The target was prefoldin subunit beta from a Candidatus Aenigmatarchaeota archaeon.

Target sequence: MMTDQEQAQLVGQAQSYQQQMQNFMVQKETLNMQLMEVKKAIEDLEGTNDAEVYKISGPLLIKTKQADAQKELKEKQELLEARVKNIDKKETQIKEKIEEIREKLTKGSGASAG

Starting nanobody, numbered sequentially along the chain: QVQLVESGGGLVQPGGSLRLSCAASGFTLEFYNNYWVRQAPGKGPEWLSHMSDFDGSTKYTDSVKGRFTISRDNAKNTLYLQMNSLKPDDTAVYYCVAGDDELGLNQYWGQGTQVTVSS

Computed backbone of the complex, before any changes:
């Protein structure tokens, strides 16, 4: 049913999806590290009574209101959490795609005869 | 194997329209940021349009806003650029690009399609 050329194309596609999965896992690790840093910053900010704090902006240290910093950090936390969920969705869909390809390879290679 | 293949370029008169297509294989366009980039003779690359990998939202550079529309058909894994009200200044090679902004990993480019706007 399946030609050697078709089988080789499916193997290549599976390998490509596996590499993409690994890249998304690295991306998720980076986002989770950023999320931990933001959560720690929010926790530390809640523990201070100062009305003003300093924000790093490239090479600059900029004085800002505590309330504005807290709002900014909470917005960043929500964005990072949403991005992690988006990567989870991509990982799930890629796993399904890889399984579909493996089923085609198993059925098309004559596995039922072997 | 990952591939992006543009098509739909050609010669068109000023004021005309073209629709470019970019077919992807080996990866899912929806999982990446999608862009259209053009390079005119003697100029550097111009990043025209972006479709977000997060929510599908679109952005355009000022030179094409209101005239060009990026869209994607996920079932066909194909990106489109609808170009209306074309001007001679739109003459360029047009590339589709798919990439991952977060780490700068996985940036895929097509070979480009020529668009020429001339009377």
């Amino acid at each position: 049913m399946m030609t050697d050329q078709e089988q080789a194309q499916l193997v290549g596609q599976a390998q490509s999806y596996q590499q993409q999965m690994q890249n998304f896992m690295v991306q998720k690790e980076t986002l989770n590290m950023q999320l931990m840093e933001v959560k720690k910053a929010i926790e530390d900010l809640e523990g201070t009574n100062d009305a003003e704090v300093y924000k790093i902006s490239g090479p600059l240290l900029i004085k800002t209101k505590q309330a504005d910093a807290q709002k900014e950090l909470k917005e960043k936390q929500e964005l990072l959490e949403a991005r992690v969920k988006n990567i989870d969705k991509k990982e799930t869909q890629i796993k399904e795609k890889i399984e579909e390809i493996r089923e085609k390879l198993t059925k098309g290679s004559g596995a039922s005869a072997g | 194997q990952v591939q992006l293949v543009e098509s739909g370029g050609g010669l068109v008169q000023p004021g005309g329209s073209l629709r470019l297509s970019c077919a992807a294989s080996g990866f899912t366009l929806e999982f990446y940021n999608n862009y259209w980039v053009r390079q005119a003779p003697g100029k550097g690359p111009e990043w025209l349009s972006h479709m977000s990998d997060f929510d599908g939202s679109t952005k355009y550079t000022d030179s094409v806003k209101g005239r060009f529309t990026i869209s994607r058909d996920n079932a066909k894994n194909t990106l489109y650029l609808q170009m209306n009200s074309l001007k001679p200044d739109d003459t360029a090679v047009y590339y589709c690009v798919a990439g991952d902004d977060e780490l700068g990993l996985n940036q895929y480019w097509g070979q480009g399609t020529q668009v020429t706007v001339s009377s």

All structures and effects came from comparing computer predictions, and none was measured.

## Variant 1: Tyr32Ser

Tyr32Ser, in the binder's CDR1, was predicted to destabilize the complex. The tyrosine had hydrogen bonded to target Gln20 and rested against target Phe24, whereas the serine variant could not be placed reliably. Serine kept a hydroxyl but probably lacked the reach and surface to do either job. The starting design remained the baseline.

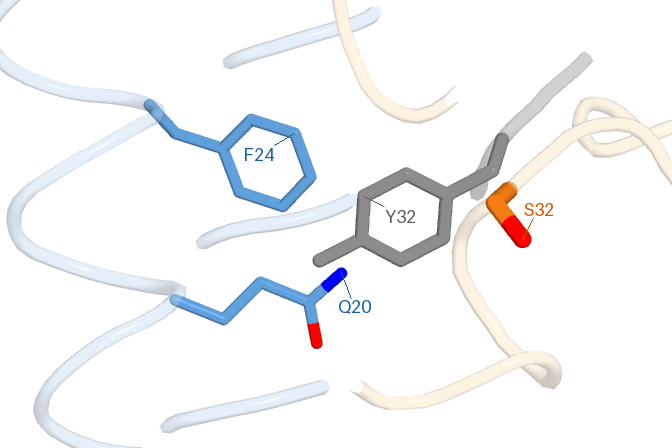
Tyr32Ser beside target Gln20 and Phe24, with the old side chain gray, the new one orange and target residues blue. Throughout, dashed lines are the polar contacts of just the one model drawn; some don't hold up in repeat predictions, and the text doesn't count them.

## Variant 2: Gly26Arg

Gly26Arg, also in CDR1, left predicted stability essentially unchanged. Arginine preserved the glycine's backbone hydrogen bonds to target Ser16 and Gln20, added a hydrogen bond to Gln9, and lay along Gly12 and Gln13. The extra contacts brought no clear benefit, perhaps because ordering a long, flexible side chain carries a cost. Glycine stayed.

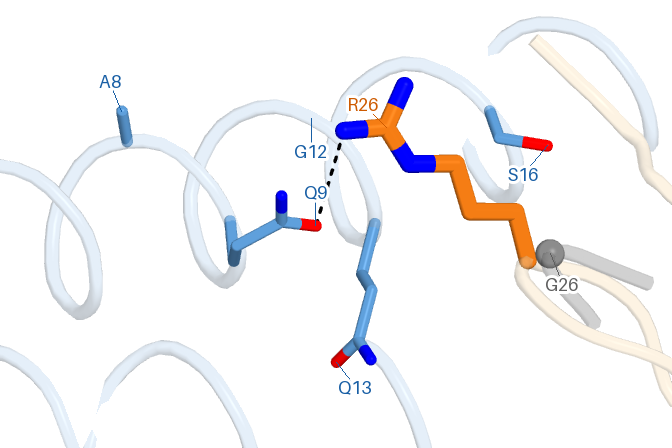
Gly26Arg with target Ala8, Gln9, Gly12, Gln13 and Ser16.

## Variant 3: Tyr32Asp

Tyr32Asp came out behind in the prediction and was dropped. The model gave no dependable arrangement of the two chains. Aspartate can accept hydrogen bonds, but its short, charged side chain was presumably a poor substitute for a ring that spanned target Gln20 and Phe24.

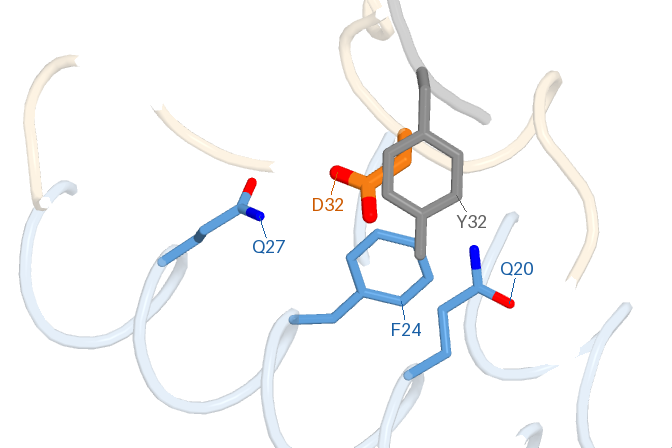
Tyr32Asp near target Gln20, Phe24 and Gln27.

## Variant 4: Phe31Trp

The CDR1 mutation Phe31Trp was predicted to stabilize the complex. Phenylalanine had nestled among target Phe24, Lys90, Gln93 and Ile94, with a backbone hydrogen bond to Lys90. Tryptophan retained all of this, reached Tyr17 and hydrogen bonded to Gln93. Its larger ring system probably filled the site more fully, while offering an NH donor that phenylalanine lacks. This variant became the baseline.

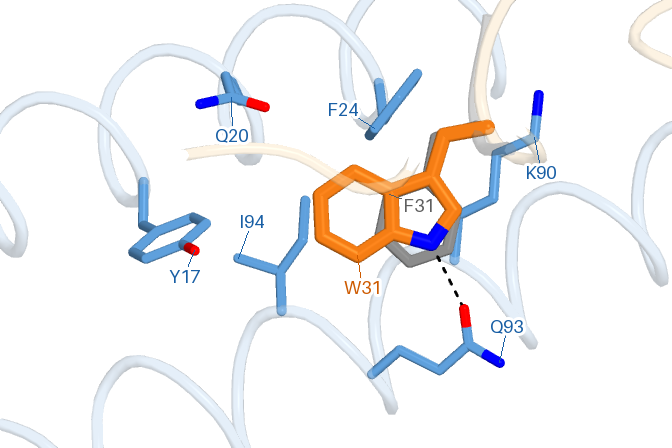
Phe31Trp among target Tyr17, Gln20, Phe24, Lys90, Gln93 and Ile94.

## Variant 5: Asp53Leu/Phe54Leu

In CDR2, Asp53Leu/Phe54Leu fell far behind the baseline in the prediction. Asp53 had formed a salt bridge with target Lys90, but leucine only grazed that region. Phe54 had covered target Leu79, Ala82, Arg83 and Asn86, of which its replacement kept just Arg83. A salt bridge gained between binder Glu102 and target Arg83 did not compensate. Either mutation could have caused the decline, and neither was kept.

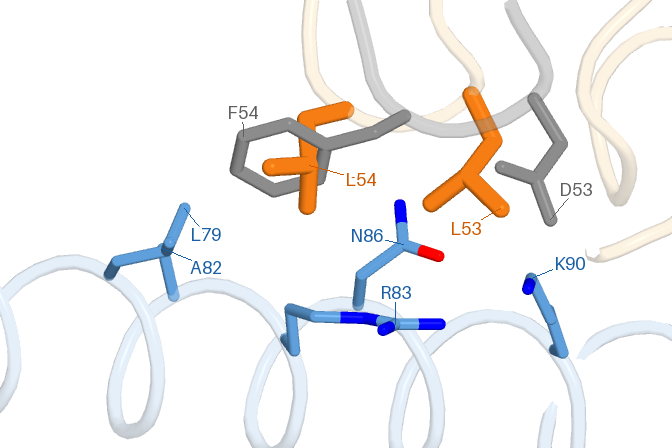
Asp53Leu/Phe54Leu with target Leu79, Ala82, Arg83, Asn86 and Lys90.

## Variant 6: Phe54Gly

On its own, Phe54Gly was predicted to destabilize the complex. The ring's broad contact with the target helix shrank to a faint touch on Asn86. Binder Glu102 gained contacts with target Leu31 and Arg83, and binder Leu105 with target Val26, yet these apparently could not replace the surface the ring had buried. Phe54 was retained.

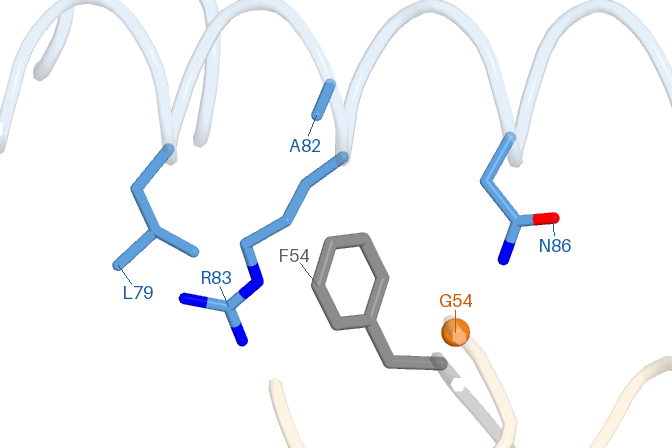
Phe54Gly opposite target Leu79, Ala82, Arg83 and Asn86.

## Variant 7: Gly26His/Asp53Trp

The prediction put Gly26His/Asp53Trp far behind, so the baseline stood. Gly26 had made a backbone hydrogen bond to target Gln20, and Asp53 had paired with target Lys90, but the variant's placement was uncertain. Since position 26 had accepted arginine, exchanging the aspartate's charge for bulk was the likelier problem, although the pair could not establish that.

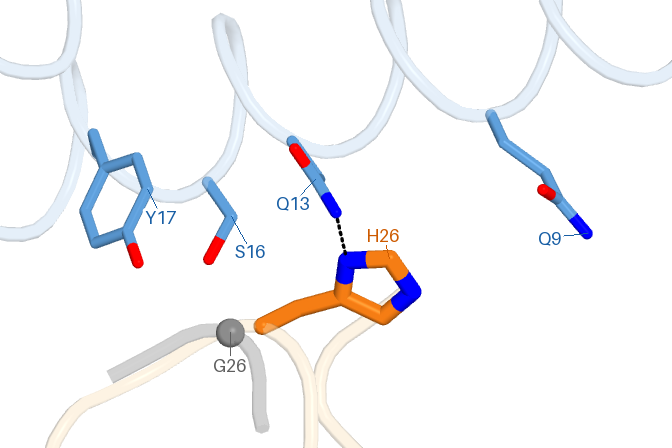
Gly26His near target Gln9, Gln13, Ser16 and Tyr17.

## Variant 8: Tyr32Leu

Tyr32Leu was predicted to destabilize the complex severely and was discarded. Again, no reliable binding geometry emerged. Leucine might have suited target Phe24, but its side chain could not hydrogen bond to Gln20. Together with the serine and aspartate results, this suggested that neither polarity nor hydrophobicity alone was enough here.

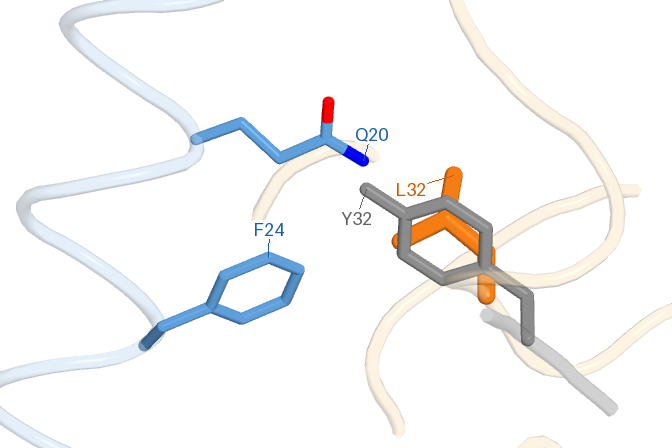
Tyr32Leu beside target Gln20 and Phe24.

## Variant 9: Asp100Met/Asn106Gln

In CDR3, Asp100Met/Asn106Gln came out ahead in the prediction. Methionine traded the aspartate's hydrogen bond to target Gln27 for packing against Asn23, Phe24 and Gln27, while Gln106 leaned on target Asn23 where asparagine had hydrogen bonded. Binder Glu102 gained a hydrogen bond to Gln27, and binder Leu103 and Leu105 lost contact with Gln27 and Asn23, respectively. A flexible, nonpolar chain plausibly suited the surface around Phe24, but the mutations were not tested separately. Both entered the baseline.

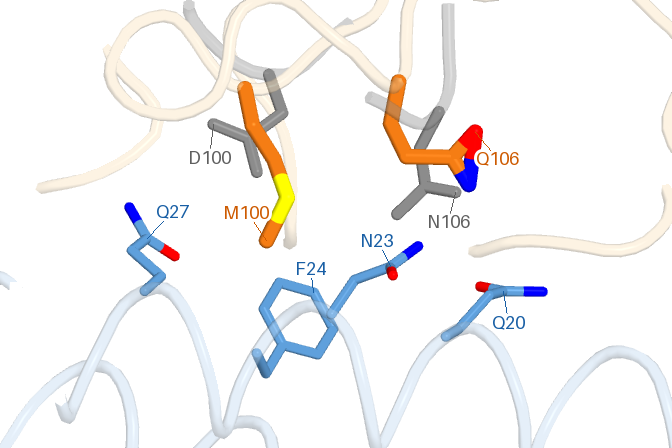
Asp100Met/Asn106Gln with target Gln20, Asn23, Phe24 and Gln27.

## Variant 10: Glu30Ser

Glu30Ser, in CDR1, made no appreciable difference to the prediction. The glutamate had no consistent partner, and serine merely brushed target Lys90. This position seemed to contribute little despite adjoining binder Trp31, and the baseline kept glutamate.

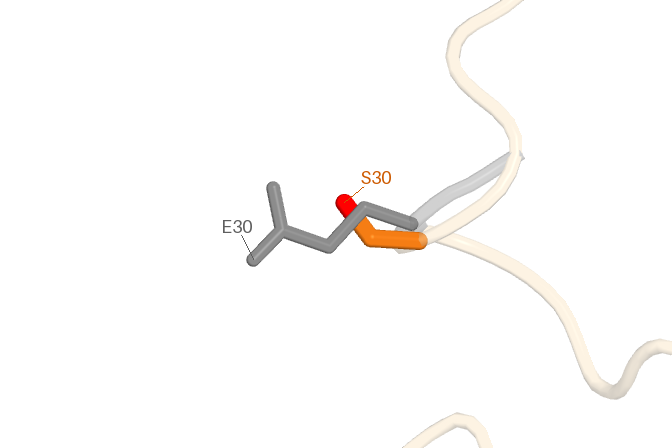
Glu30Ser, with no target residue close enough to be drawn.

## Variant 11: Trp31Gln/Glu102Phe

A large destabilization was predicted for Trp31Gln/Glu102Phe, and neither mutation was carried forward. Trp31 had filled the site between target Tyr17, Phe24 and Ile94, while Glu102 in CDR3 had hydrogen bonded to target Gln27. Without them, the model could not dock the binder convincingly. Putting a smaller, polar side chain in that largely hydrophobic site was a plausible cause, though Phe102 may have contributed.

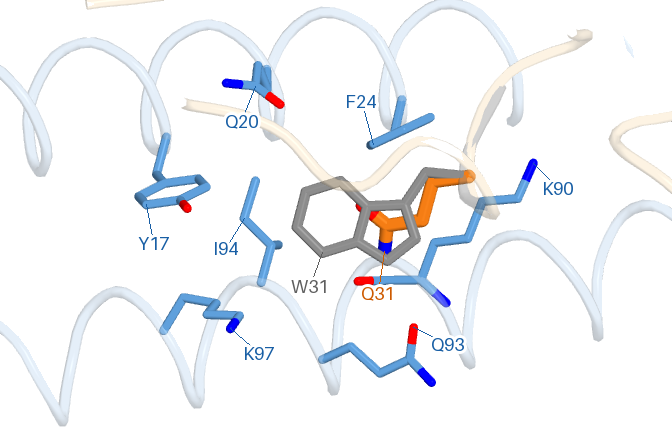
Trp31Gln, laid onto the earlier design's pose, with target Tyr17, Gln20, Phe24, Lys90, Gln93, Ile94 and Lys97.

## Variant 12: Asp53Gly/Tyr108Asp

Asp53Gly/Tyr108Asp came out far behind in the prediction, leaving the baseline in place. Glycine removed the charged partner of target Lys90, while Tyr108 in CDR3 had only skimmed target Gln20. The variant had no trustworthy pose. The missing salt bridge offered one explanation, but the new charge at position 108 could also have hurt.

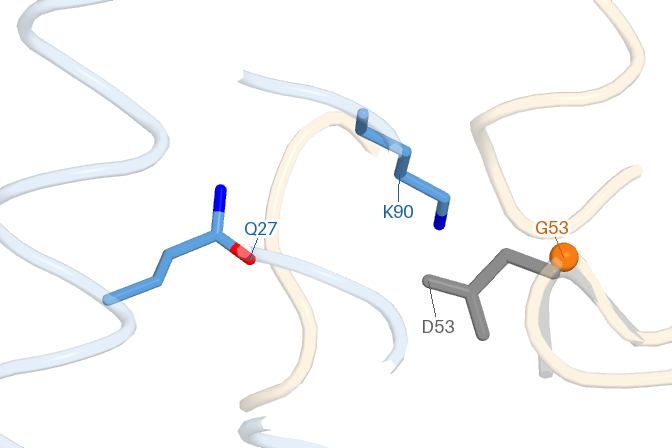
Asp53Gly near target Gln27 and Lys90.

## Variant 13: Leu105Lys/Tyr108Phe

The CDR3 pair Leu105Lys/Tyr108Phe was predicted to stabilize the complex and became the baseline. Neither leucine nor lysine at position 105 engaged the target consistently, and phenylalanine gave up the tyrosine's marginal contact with target Gln20. The contacts therefore did not explain the gain, and neither mutation could be credited alone.

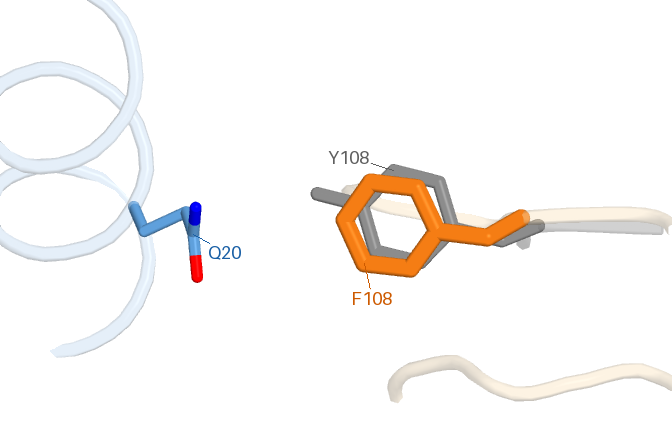
Tyr108Phe near target Gln20.

## Variant 14: Trp31Tyr/Tyr32Phe

With Trp31Tyr/Tyr32Phe, the design dropped far behind in the prediction. Tyr31 stayed against target Lys90 and Gln93 but lost Tyr17, Phe24, Ile94 and the hydrogen bond to Gln93. Phe32 touched target Gln20 and Phe24 but had no hydroxyl to bond with Gln20. Elsewhere, binder Asp53 gained a backbone hydrogen bond with target Lys90, while binder Gln1 and Met100 lost target Gly12 and Gln27, respectively. Keeping both positions aromatic was not sufficient, and the pair was rejected.

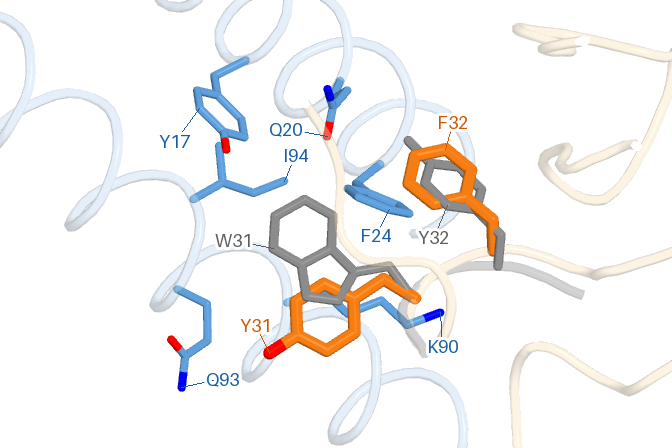
Trp31Tyr/Tyr32Phe among target Tyr17, Gln20, Phe24, Lys90, Gln93 and Ile94.

## Variant 15: Gly26Asn/Phe54Arg

Gly26Asn/Phe54Arg was predicted to destabilize the complex greatly and was set aside. Asn26 kept the backbone hydrogen bond to target Gln20 and added bonds to Gln13 and Ser16. Arg54 lost the ring's contacts with target Leu79, Ala82 and Asn86 and placed a positive charge beside target Arg83, which also paired with binder Glu102. Lost packing and repulsion made position 54 the more probable cause.

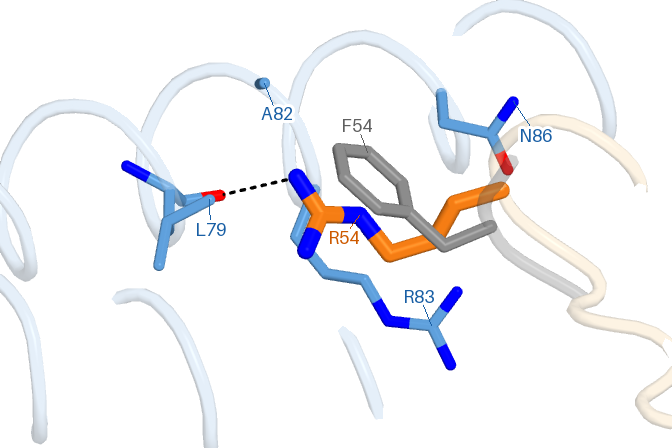
Phe54Arg opposite target Leu79, Ala82, Arg83 and Asn86.

## Variant 16: Glu30Ser/Gly104Asn

Glu30Ser/Gly104Asn finished about level with the baseline in the prediction and was not adopted. Both glutamate and serine at position 30 only grazed target Lys90, and position 104 in CDR3 had no lasting partner before or after. Both sites appeared peripheral.

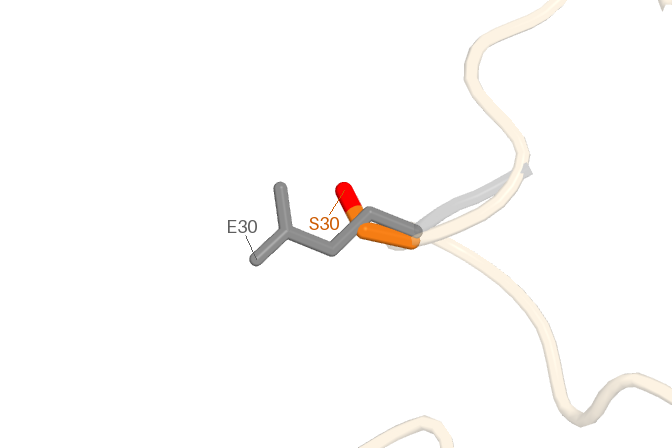
Glu30Ser, with no target residue within drawing range.

## The resulting design

The best design carried Phe31Trp/Asp100Met/Leu105Lys/Asn106Gln/Tyr108Phe. It came out far ahead of the start, with a confidently predicted interface.

Final sequence: QVQLVESGGGLVQPGGSLRLSCAASGFTLEWYNNYWVRQAPGKGPEWLSHMSDFDGSTKYTDSVKGRFTISRDNAKNTLYLQMNSLKPDDTAVYYCVAGMDELGKQQFWGQGTQVTVSS

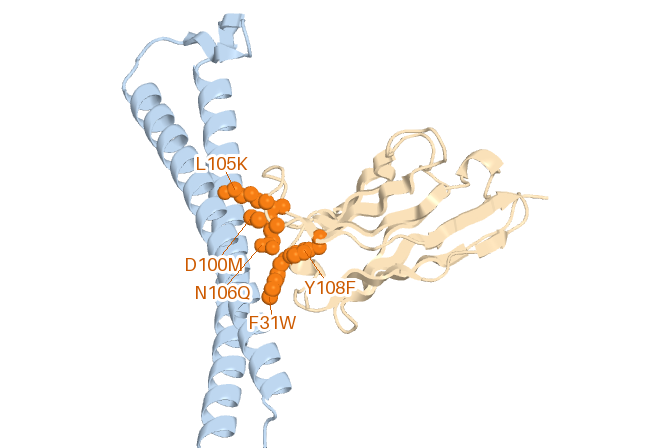
The final complex, with the target pale blue, the binder pale orange and side chains that differ from the start as orange spheres.

The predictions favored aromatic side chains at three binder positions against the target's helices. Position 31 did best with tryptophan, spanning target Tyr17, Phe24, Lys90, Gln93 and Ile94. Position 32 favored tyrosine, combining a ring against target Phe24 with a hydrogen bond to Gln20. Position 54 favored phenylalanine across target Leu79, Ala82, Arg83 and Asn86.

Around these, the predictions supported binder Asp53 opposite target Lys90, although it was never mutated alone. They also favored the pairing of Met100, lying against target Asn23, Phe24 and Gln27, with Gln106, which hydrogen bonded to Asn23 in the final model. Binder position 26 held target Gln20 through its backbone and needed no side chain, positions 30 and 104 tolerated the changes tried, and Lys105 with Phe108 helped for unclear reasons.

The changes to avoid, on these predictions, were shrinking the aromatic side chains, removing the hydroxyl at position 32 or the negative charge at position 53, and placing a positive charge next to target Arg83.